The target is an ArsR family transcriptional regulator from Pseudomonas veronii.

Target sequence: MTDPMNPITLFKCLADDTRTKITMLVVSEGELCVCELTAALEMNQPKISRHLALLRSAGLLMDRRQGQWVYYRLNPDLPAWVTAVLKEVVDANQQWLETETKRLCAMNDRPINQAVCS

Starting nanobody, numbered sequentially along the chain: DVQLVESGGGLVQPGGSLRLSCAYSGSTSNIIEVDWYRQAPGKERELVAGIVLNGGPGADSTNYADSVKGRFTISRDSAKNTVYLQMNSLKPEDTAVYYCNAHDMTLVTETDYWGQGTQVTVSS

Computed backbone of the complex, before any changes:
Amino acid sequence: MTDPMNPITLFKCLADDTRTKITMLVVSEGELCVCELTAALEMNQPKISRHLALLRSAGLLMDRRQGQWVYYRLNPDLPAWVTAVLKEVVDANQQWLETETKRLCAMNDRPINQAVCS
Amino acid sequence: DVQLVESGGGLVQPGGSLRLSCAYSGSTSNIIEVDWYRQAPGKERELVAGIVLNGGPGADSTNYADSVKGRFTISRDSAKNTVYLQMNSLKPEDTAVYYCNAHDMTLVTETDYWGQGTQVTVSS
Repeated sequence: MTDPMNPITLFKCLADDTRTKITMLVVSEGELCVCELTAALEMNQPKISRHLALLRSAGLLMDRRQGQWVYYRLNPDLPAWVTAVLKEVVDANQQWLETETKRLCAMNDRPINQAVCS
Repeated sequence: DVQLVESGGGLVQPGGSLRLSCAYSGSTSNIIEVDWYRQAPGKERELVAGIVLNGGPGADSTNYADSVKGRFTISRDSAKNTVYLQMNSLKPEDTAVYYCNAHDMTLVTETDYWGQGTQVTVSS
């Protein structure tokens, strides 16, 4: 990523149901793997992977690899205003993700991170 | 614009092999997936294999139609902007025109580009 996050880029990232749900789940959980996102959204892995690639390329998310797992989190270098906007979206719209959160909590194979399931 | 040029088609006997190439050029920075489709006479175009170009486990994000799994392999050479379809153990039912499709995707737009196709004929 060569350009800093600007408001137009952020809003374009969020102008899609799938990308917004991915982003909100990652904000709520801190970090999620592709398998958790696939299960939560009930979408096939290629579709999730395409949206993750766009979010990573835009500088909103970062990935890290641990063994065969790839995890996504918010880019830690994001400006504070971006993080504040995302927090407000999550805090005000928790009901909108209720179904996806239930699916995530029902997974048997999750990594240890279960912040939204308590 | 994105241009796609398929090559490598031809006539082959059952059990034989071919390698198809799809070279993509032009404004390629937003190509996020490259797929191979095929269309046999009188049939609808069907997805054969796809590869998502994302650099992580998404580089491992290949997919195949059930009818070709284990026989066909999709791969790419990022330095050449080329995607390959290695077709082994070919059968008469694999006879079709094979099309390359490039999925151009940004945060706000989504466009498919198609090549003109290359004929694969599996016949004795």

Every structure and outcome here reflects a model's prediction of the interface, and none is a laboratory measurement.

## Candidate 1: G56Y

Can you tell whether G56Y compromises predicted binding?

Result: Yes, it does. The binder's Gly56, in CDR2, only grazes target Arg56 and Arg65, and with tyrosine there the model cannot place the binder reliably. The loop may need glycine's flexibility or small size. The starting nanobody remains the best design so far.

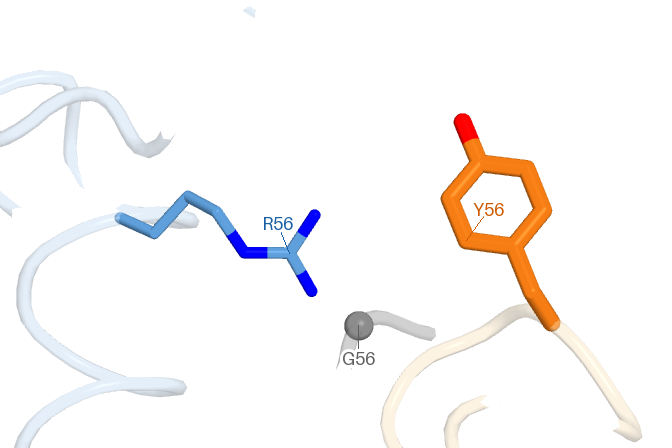
G56Y is overlaid on the earlier pose near target Arg56, with the old side chain gray, the new one orange and target residues blue. Here and below, any dashes link polar atoms that lie close in one sampled model; the discussion ignores those that don't recur across predictions.

## Candidate 2: M105L

How is predicted binding affected by M105L?

Result: Negatively. The binder's Met105, in CDR3, rests against Arg50 and Leu54 on a target helix. Leucine is also hydrophobic, yet gives no dependable binding position, perhaps because a branched side chain cannot follow this surface as flexible methionine does. Met105 stays.

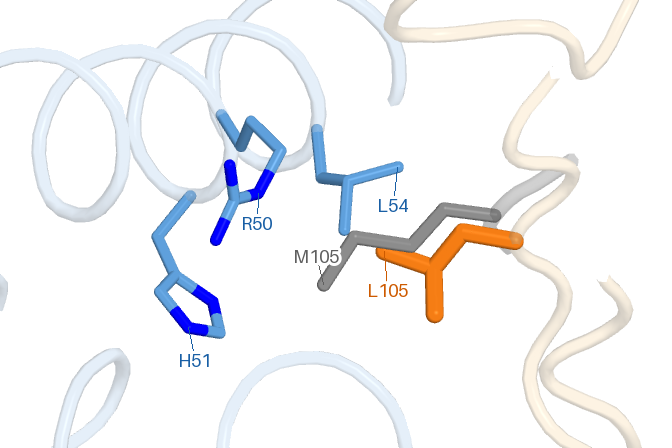
M105L is overlaid on the earlier pose beside target Arg50, His51 and Leu54.

## Candidate 3: I32M/P57L

Is modelled binding worse or better with I32M/P57L?

Result: Worse. The binder's Ile32, in CDR1, nestles against target Arg50, Ala53 and Leu54, while its Pro57, in CDR2, meets Val70 on a target strand. Both replacements are nonpolar, but the binder's placement becomes uncertain. Shape may matter as much as hydrophobicity, though either substitution could be responsible. Neither is kept.

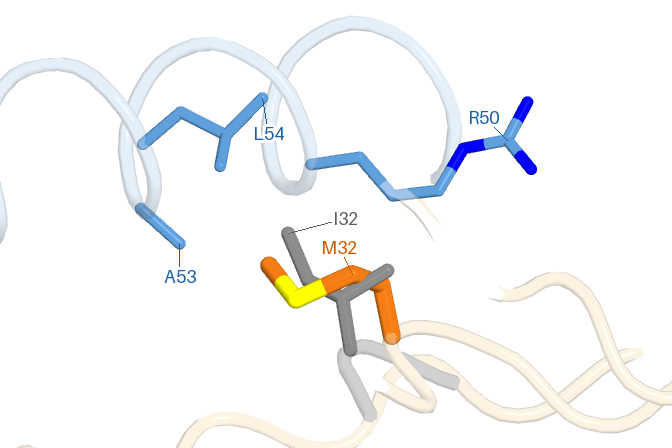
I32M is shown with target Arg50, Ala53 and Leu54.

## Candidate 4: H103D

Does H103D hurt predicted binding?

Result: Yes, it hurts. The binder's His103, in CDR3, lies at the fringe of target Arg50. Aspartate might be expected to attract that arginine, but no convincing complex emerges, and the contacts do not say why. The substitution is dropped.

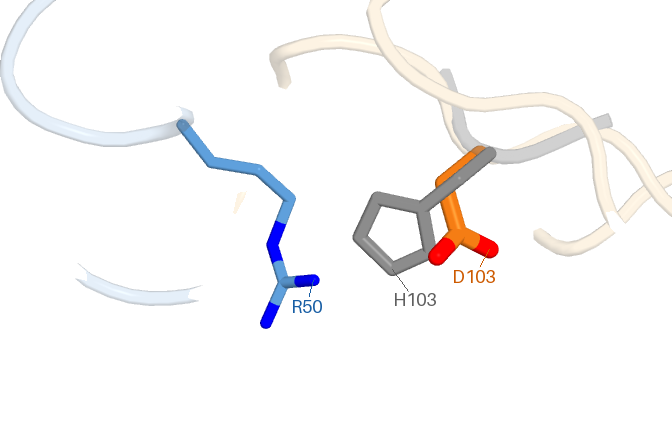
H103D is overlaid on the earlier pose next to target Arg50.

## Candidate 5: N54T

Would you expect N54T to compromise modelled binding?

Result: It doesn't; it strengthens it. At binder position 54 in CDR2, asparagine and threonine both make a backbone hydrogen bond to target Arg56, so the contacts leave the gain unexplained. Threonine branches close to the backbone and might steady the loop. This candidate becomes the best design so far.

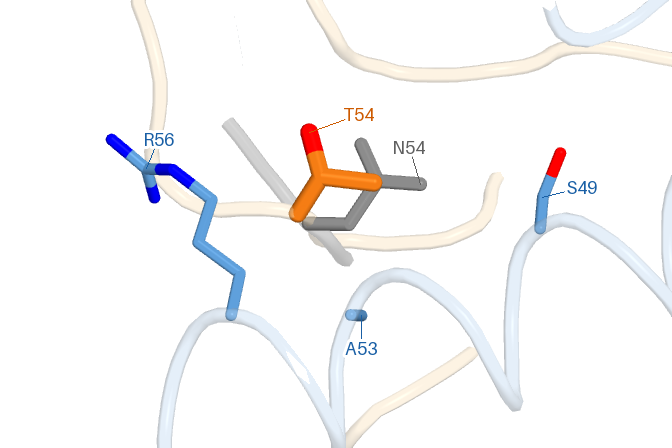
N54T is shown with target Ser49, Ala53 and Arg56.

## Candidate 6: G55A/A59T

How does G55A/A59T affect computed binding?

Result: Very negatively. In the binder's CDR2, Gly55 skims target Arg56 and Ala59 skims target Arg65. With both enlarged, the model finds no trustworthy arrangement. Added bulk or lost flexibility may disturb the loop, but the two effects cannot be separated. Both substitutions are discarded.

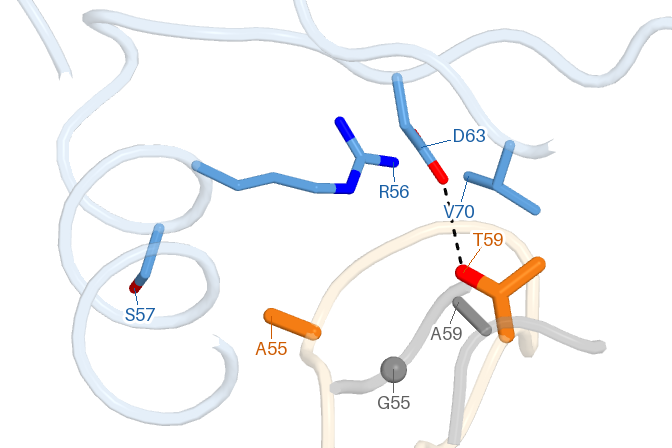
G55A/A59T is shown with target Arg56, Ser57, Asp63 and Val70.

## Candidate 7: P57S/H103V

Is predicted binding worse or better with P57S/H103V?

Result: Better. In the design carrying Thr54, the binder's Pro57 has no consistent partner, whereas Ser57 forms a backbone hydrogen bond to Asp63 on a target strand. Unlike proline, serine has a backbone NH to donate, which may suit this acidic neighbor.

Meanwhile, binder Val103 makes less contact with target Arg50 than histidine does here, and binder Gly58 loses its backbone hydrogen bond to target Arg65. This comparison cannot divide the credit, and both substitutions carry forward.

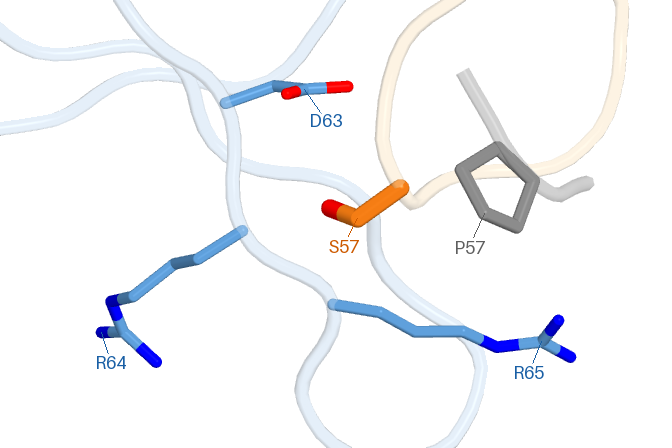
P57S is shown with target Asp63, Arg64 and Arg65.

## Candidate 8: E33Q

Does E33Q hurt modelled binding?

Result: No, it helps. The binder's Glu33, in CDR1, lies against target Arg50 and forms a salt bridge with it. Gln33 keeps the packing and makes a hydrogen bond instead. A neutral amide may be easier to withdraw from water than a charged carboxylate, which could offset the lost attraction. Gln33 joins the best design so far.

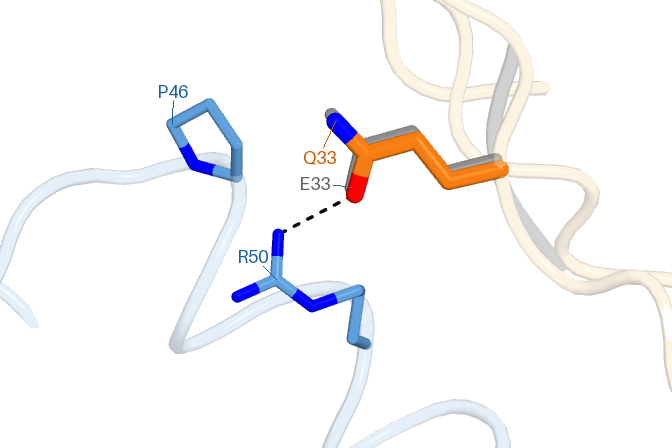
E33Q is shown with target Pro46 and Arg50.

## Candidate 9: G56E/S57T

Can you tell whether G56E/S57T compromises computed binding?

Result: Yes, severely. The binder's Glu56 only brushes target Arg56, as glycine does, so the opposite charges yield no salt bridge. Binder Thr57 loses serine's hydrogen bond to target Asp63, and binder Val52 loses contact with target Pro46. This suggests a shift in CDR2, which either substitution could cause. Neither is retained.

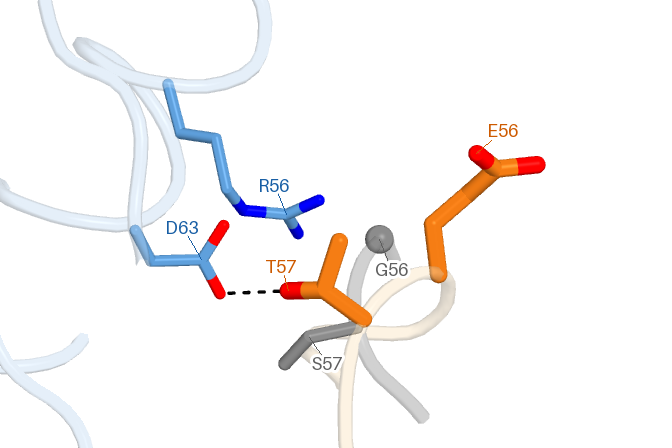
G56E/S57T is shown with target Arg56 and Asp63.

## Candidate 10: V103H

How is predicted binding affected by V103H?

Result: It isn't, really. Restoring histidine at binder position 103 turns a glancing contact with target Arg50 into closer packing, without a clear benefit. Since the two residues perform alike here, Ser57 is the likelier source of the gain in candidate 7. The best design so far keeps Val103.

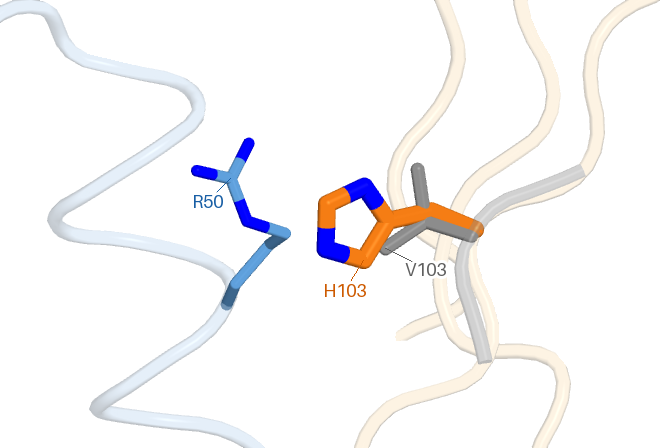
V103H is shown with target Arg50.

## Candidate 11: L53F/V103H

Is computed binding worse or better with L53F/V103H?

Result: Better. The binder's Phe53, in CDR2, is as marginal a neighbor of target Ala53 as leucine is, and His103, like valine, only grazes target Arg50 here. The new contact is a backbone hydrogen bond from binder Gly55 to target Arg56. Because V103H alone changes little, Phe53 probably drives the gain, perhaps by adjusting the loop's shape. Both substitutions carry forward.

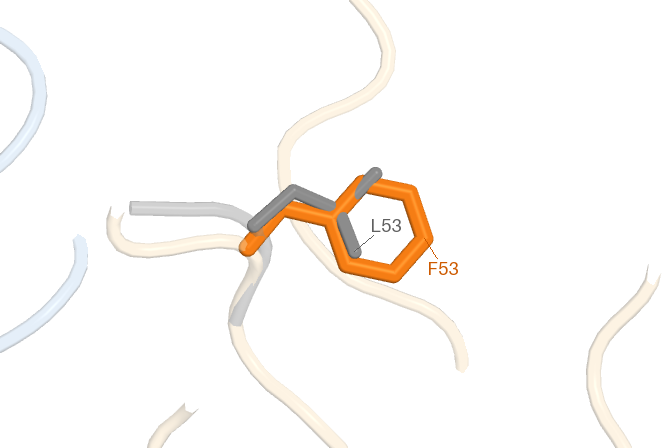
L53F is shown with no target residue close enough to draw.

## Candidate 12: G56P

Does G56P hurt predicted binding?

Result: Yes, badly. The binder's Gly56 lightly contacts target Arg56 and Asp63, while proline presses against target Asp63 and Val70. However, binder Ile32 loses target Ala53, and binder Val52 loses target Pro46 and Arg50. The new strand contacts seem to come at the expense of the helix. Together with the tyrosine and glutamate candidates, this suggests the loop needs glycine here, and Gly56 stays.

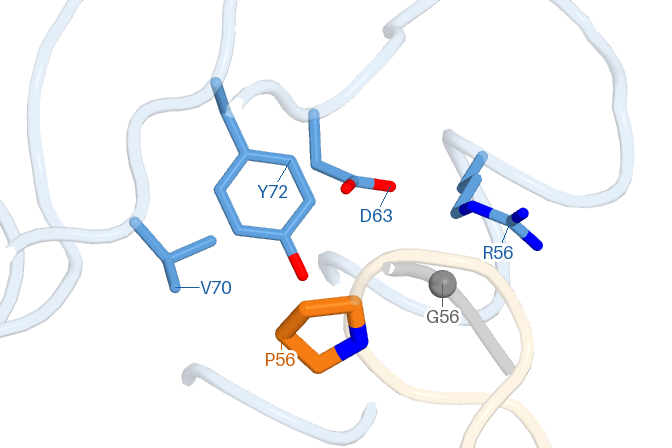
G56P is shown with target Arg56, Asp63, Val70 and Tyr72.

## Candidate 13: G55Q/L107Q

Would you expect G55Q/L107Q to compromise modelled binding?

Result: Yes, heavily. The binder's Gly55 has a backbone hydrogen bond to target Arg56. Its Leu107, in CDR3, sits against target Lys12, Cys13 and Arg19, with a backbone hydrogen bond to Arg19. With glutamine at both positions, the model cannot settle on a complex. A polar amide may suit the leucine's site poorly, or CDR2 may miss its glycine. Both substitutions are set aside.

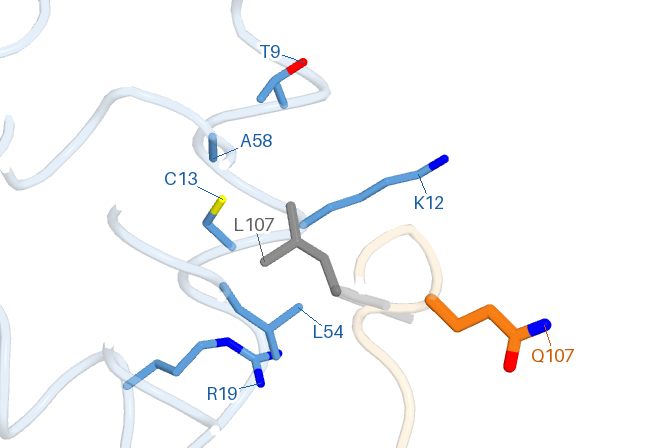
L107Q is shown among target residues including Lys12, Cys13 and Arg19.

## Candidate 14: I32E/F53V

How is computed binding affected by I32E/F53V?

Result: Very negatively. The binder's Ile32 covers target Arg50, Ala53 and Leu54, and its Phe53 lies at the edge of target Ala53. After the change, no reliable docking is found. Glutamate puts a charge on a largely nonpolar patch, while valine may undo phenylalanine's effect on CDR2. Either could contribute, and neither is kept.

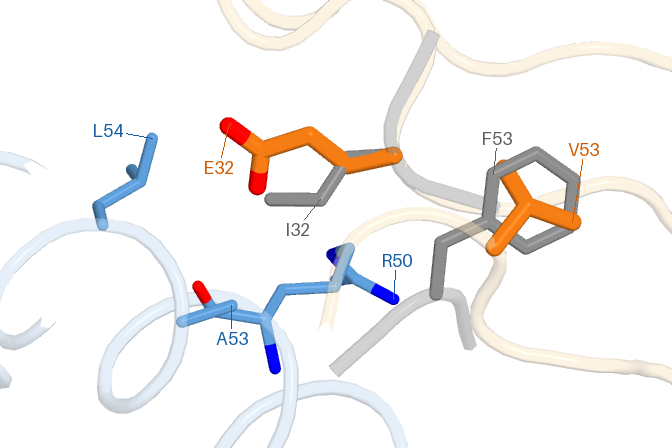
I32E/F53V is overlaid on the earlier pose near target Arg50, Ala53 and Leu54.

## Candidate 15: G55E/S57R

Is predicted binding worse or better with G55E/S57R?

Result: Much worse. The binder's Gly55 hydrogen-bonds to target Arg56, and its Ser57 engages target Asp63 through both backbone and side-chain hydrogen bonds. The replacements offer each partner an opposite charge, yet the binder's position becomes unresolved. Long side chains may not fit where the backbone approaches so closely. Both are dropped.

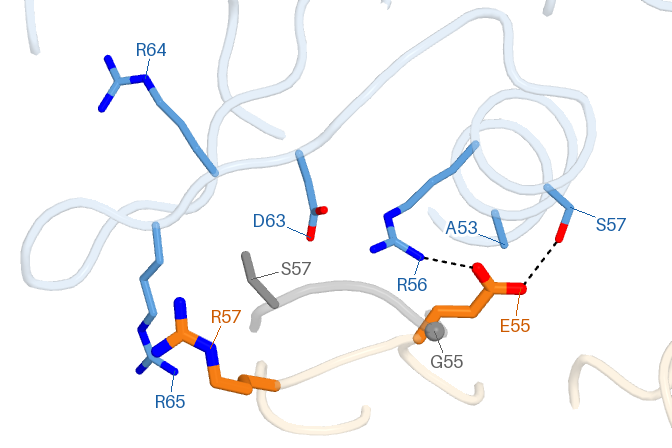
G55E/S57R is shown among target residues including Arg56, Asp63 and Arg65.

## What the predictions favor

Candidate 11 is the best design overall, with a confidently modelled interface and far better predicted binding than the start. It carries E33Q/L53F/N54T/P57S, with position 103 back at its original histidine.

Final sequence: DVQLVESGGGLVQPGGSLRLSCAYSGSTSNIIQVDWYRQAPGKERELVAGIVFTGGSGADSTNYADSVKGRFTISRDSAKNTVYLQMNSLKPEDTAVYYCNAHDMTLVTETDYWGQGTQVTVSS

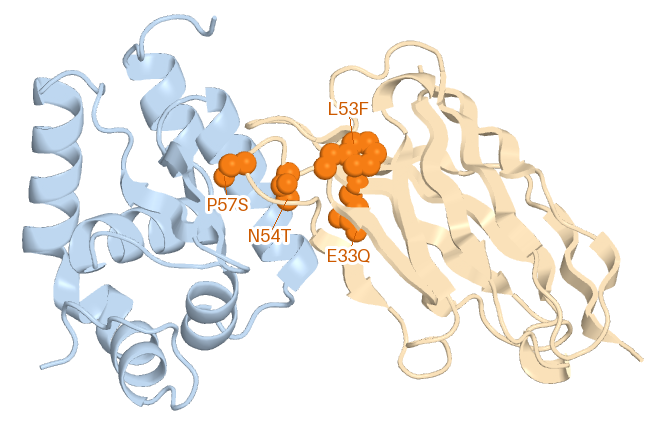
The final complex shows the target in pale blue, the binder in pale orange and side chains that differ from the start as orange spheres.

The predictions favor nonpolar side chains along the target helix around Arg50: binder Ile32, Val52 and Met105 together cover target Pro46, Ser49, Arg50, Ala53 and Leu54. Beside Arg50, neutral Gln33 is preferred to glutamate. Binder Leu107 and Val108 add a hydrophobic contact around target Lys12, while the framework's Ser61 hydrogen-bonds to target Gln45 and Ser49 and its Asn63 meets target Pro46.

Toward target Arg56 and Asp63, the predictions favor hydrogen bonds from compact CDR2 residues, namely Thr54, Gly55 and Ser57, with glycine at 56 and phenylalanine probably supporting the loop at 53. Binder position 103 accepts histidine or valine, but fares worse with aspartate.

The changes to avoid are replacing either glycine at binder positions 55 and 56, swapping Met105 for leucine, and adding charges simply to match nearby target residues. Polar replacements for binder Ile32 or Leu107 also look unfavorable, although that evidence, like the evidence for Gly55, comes only from paired substitutions.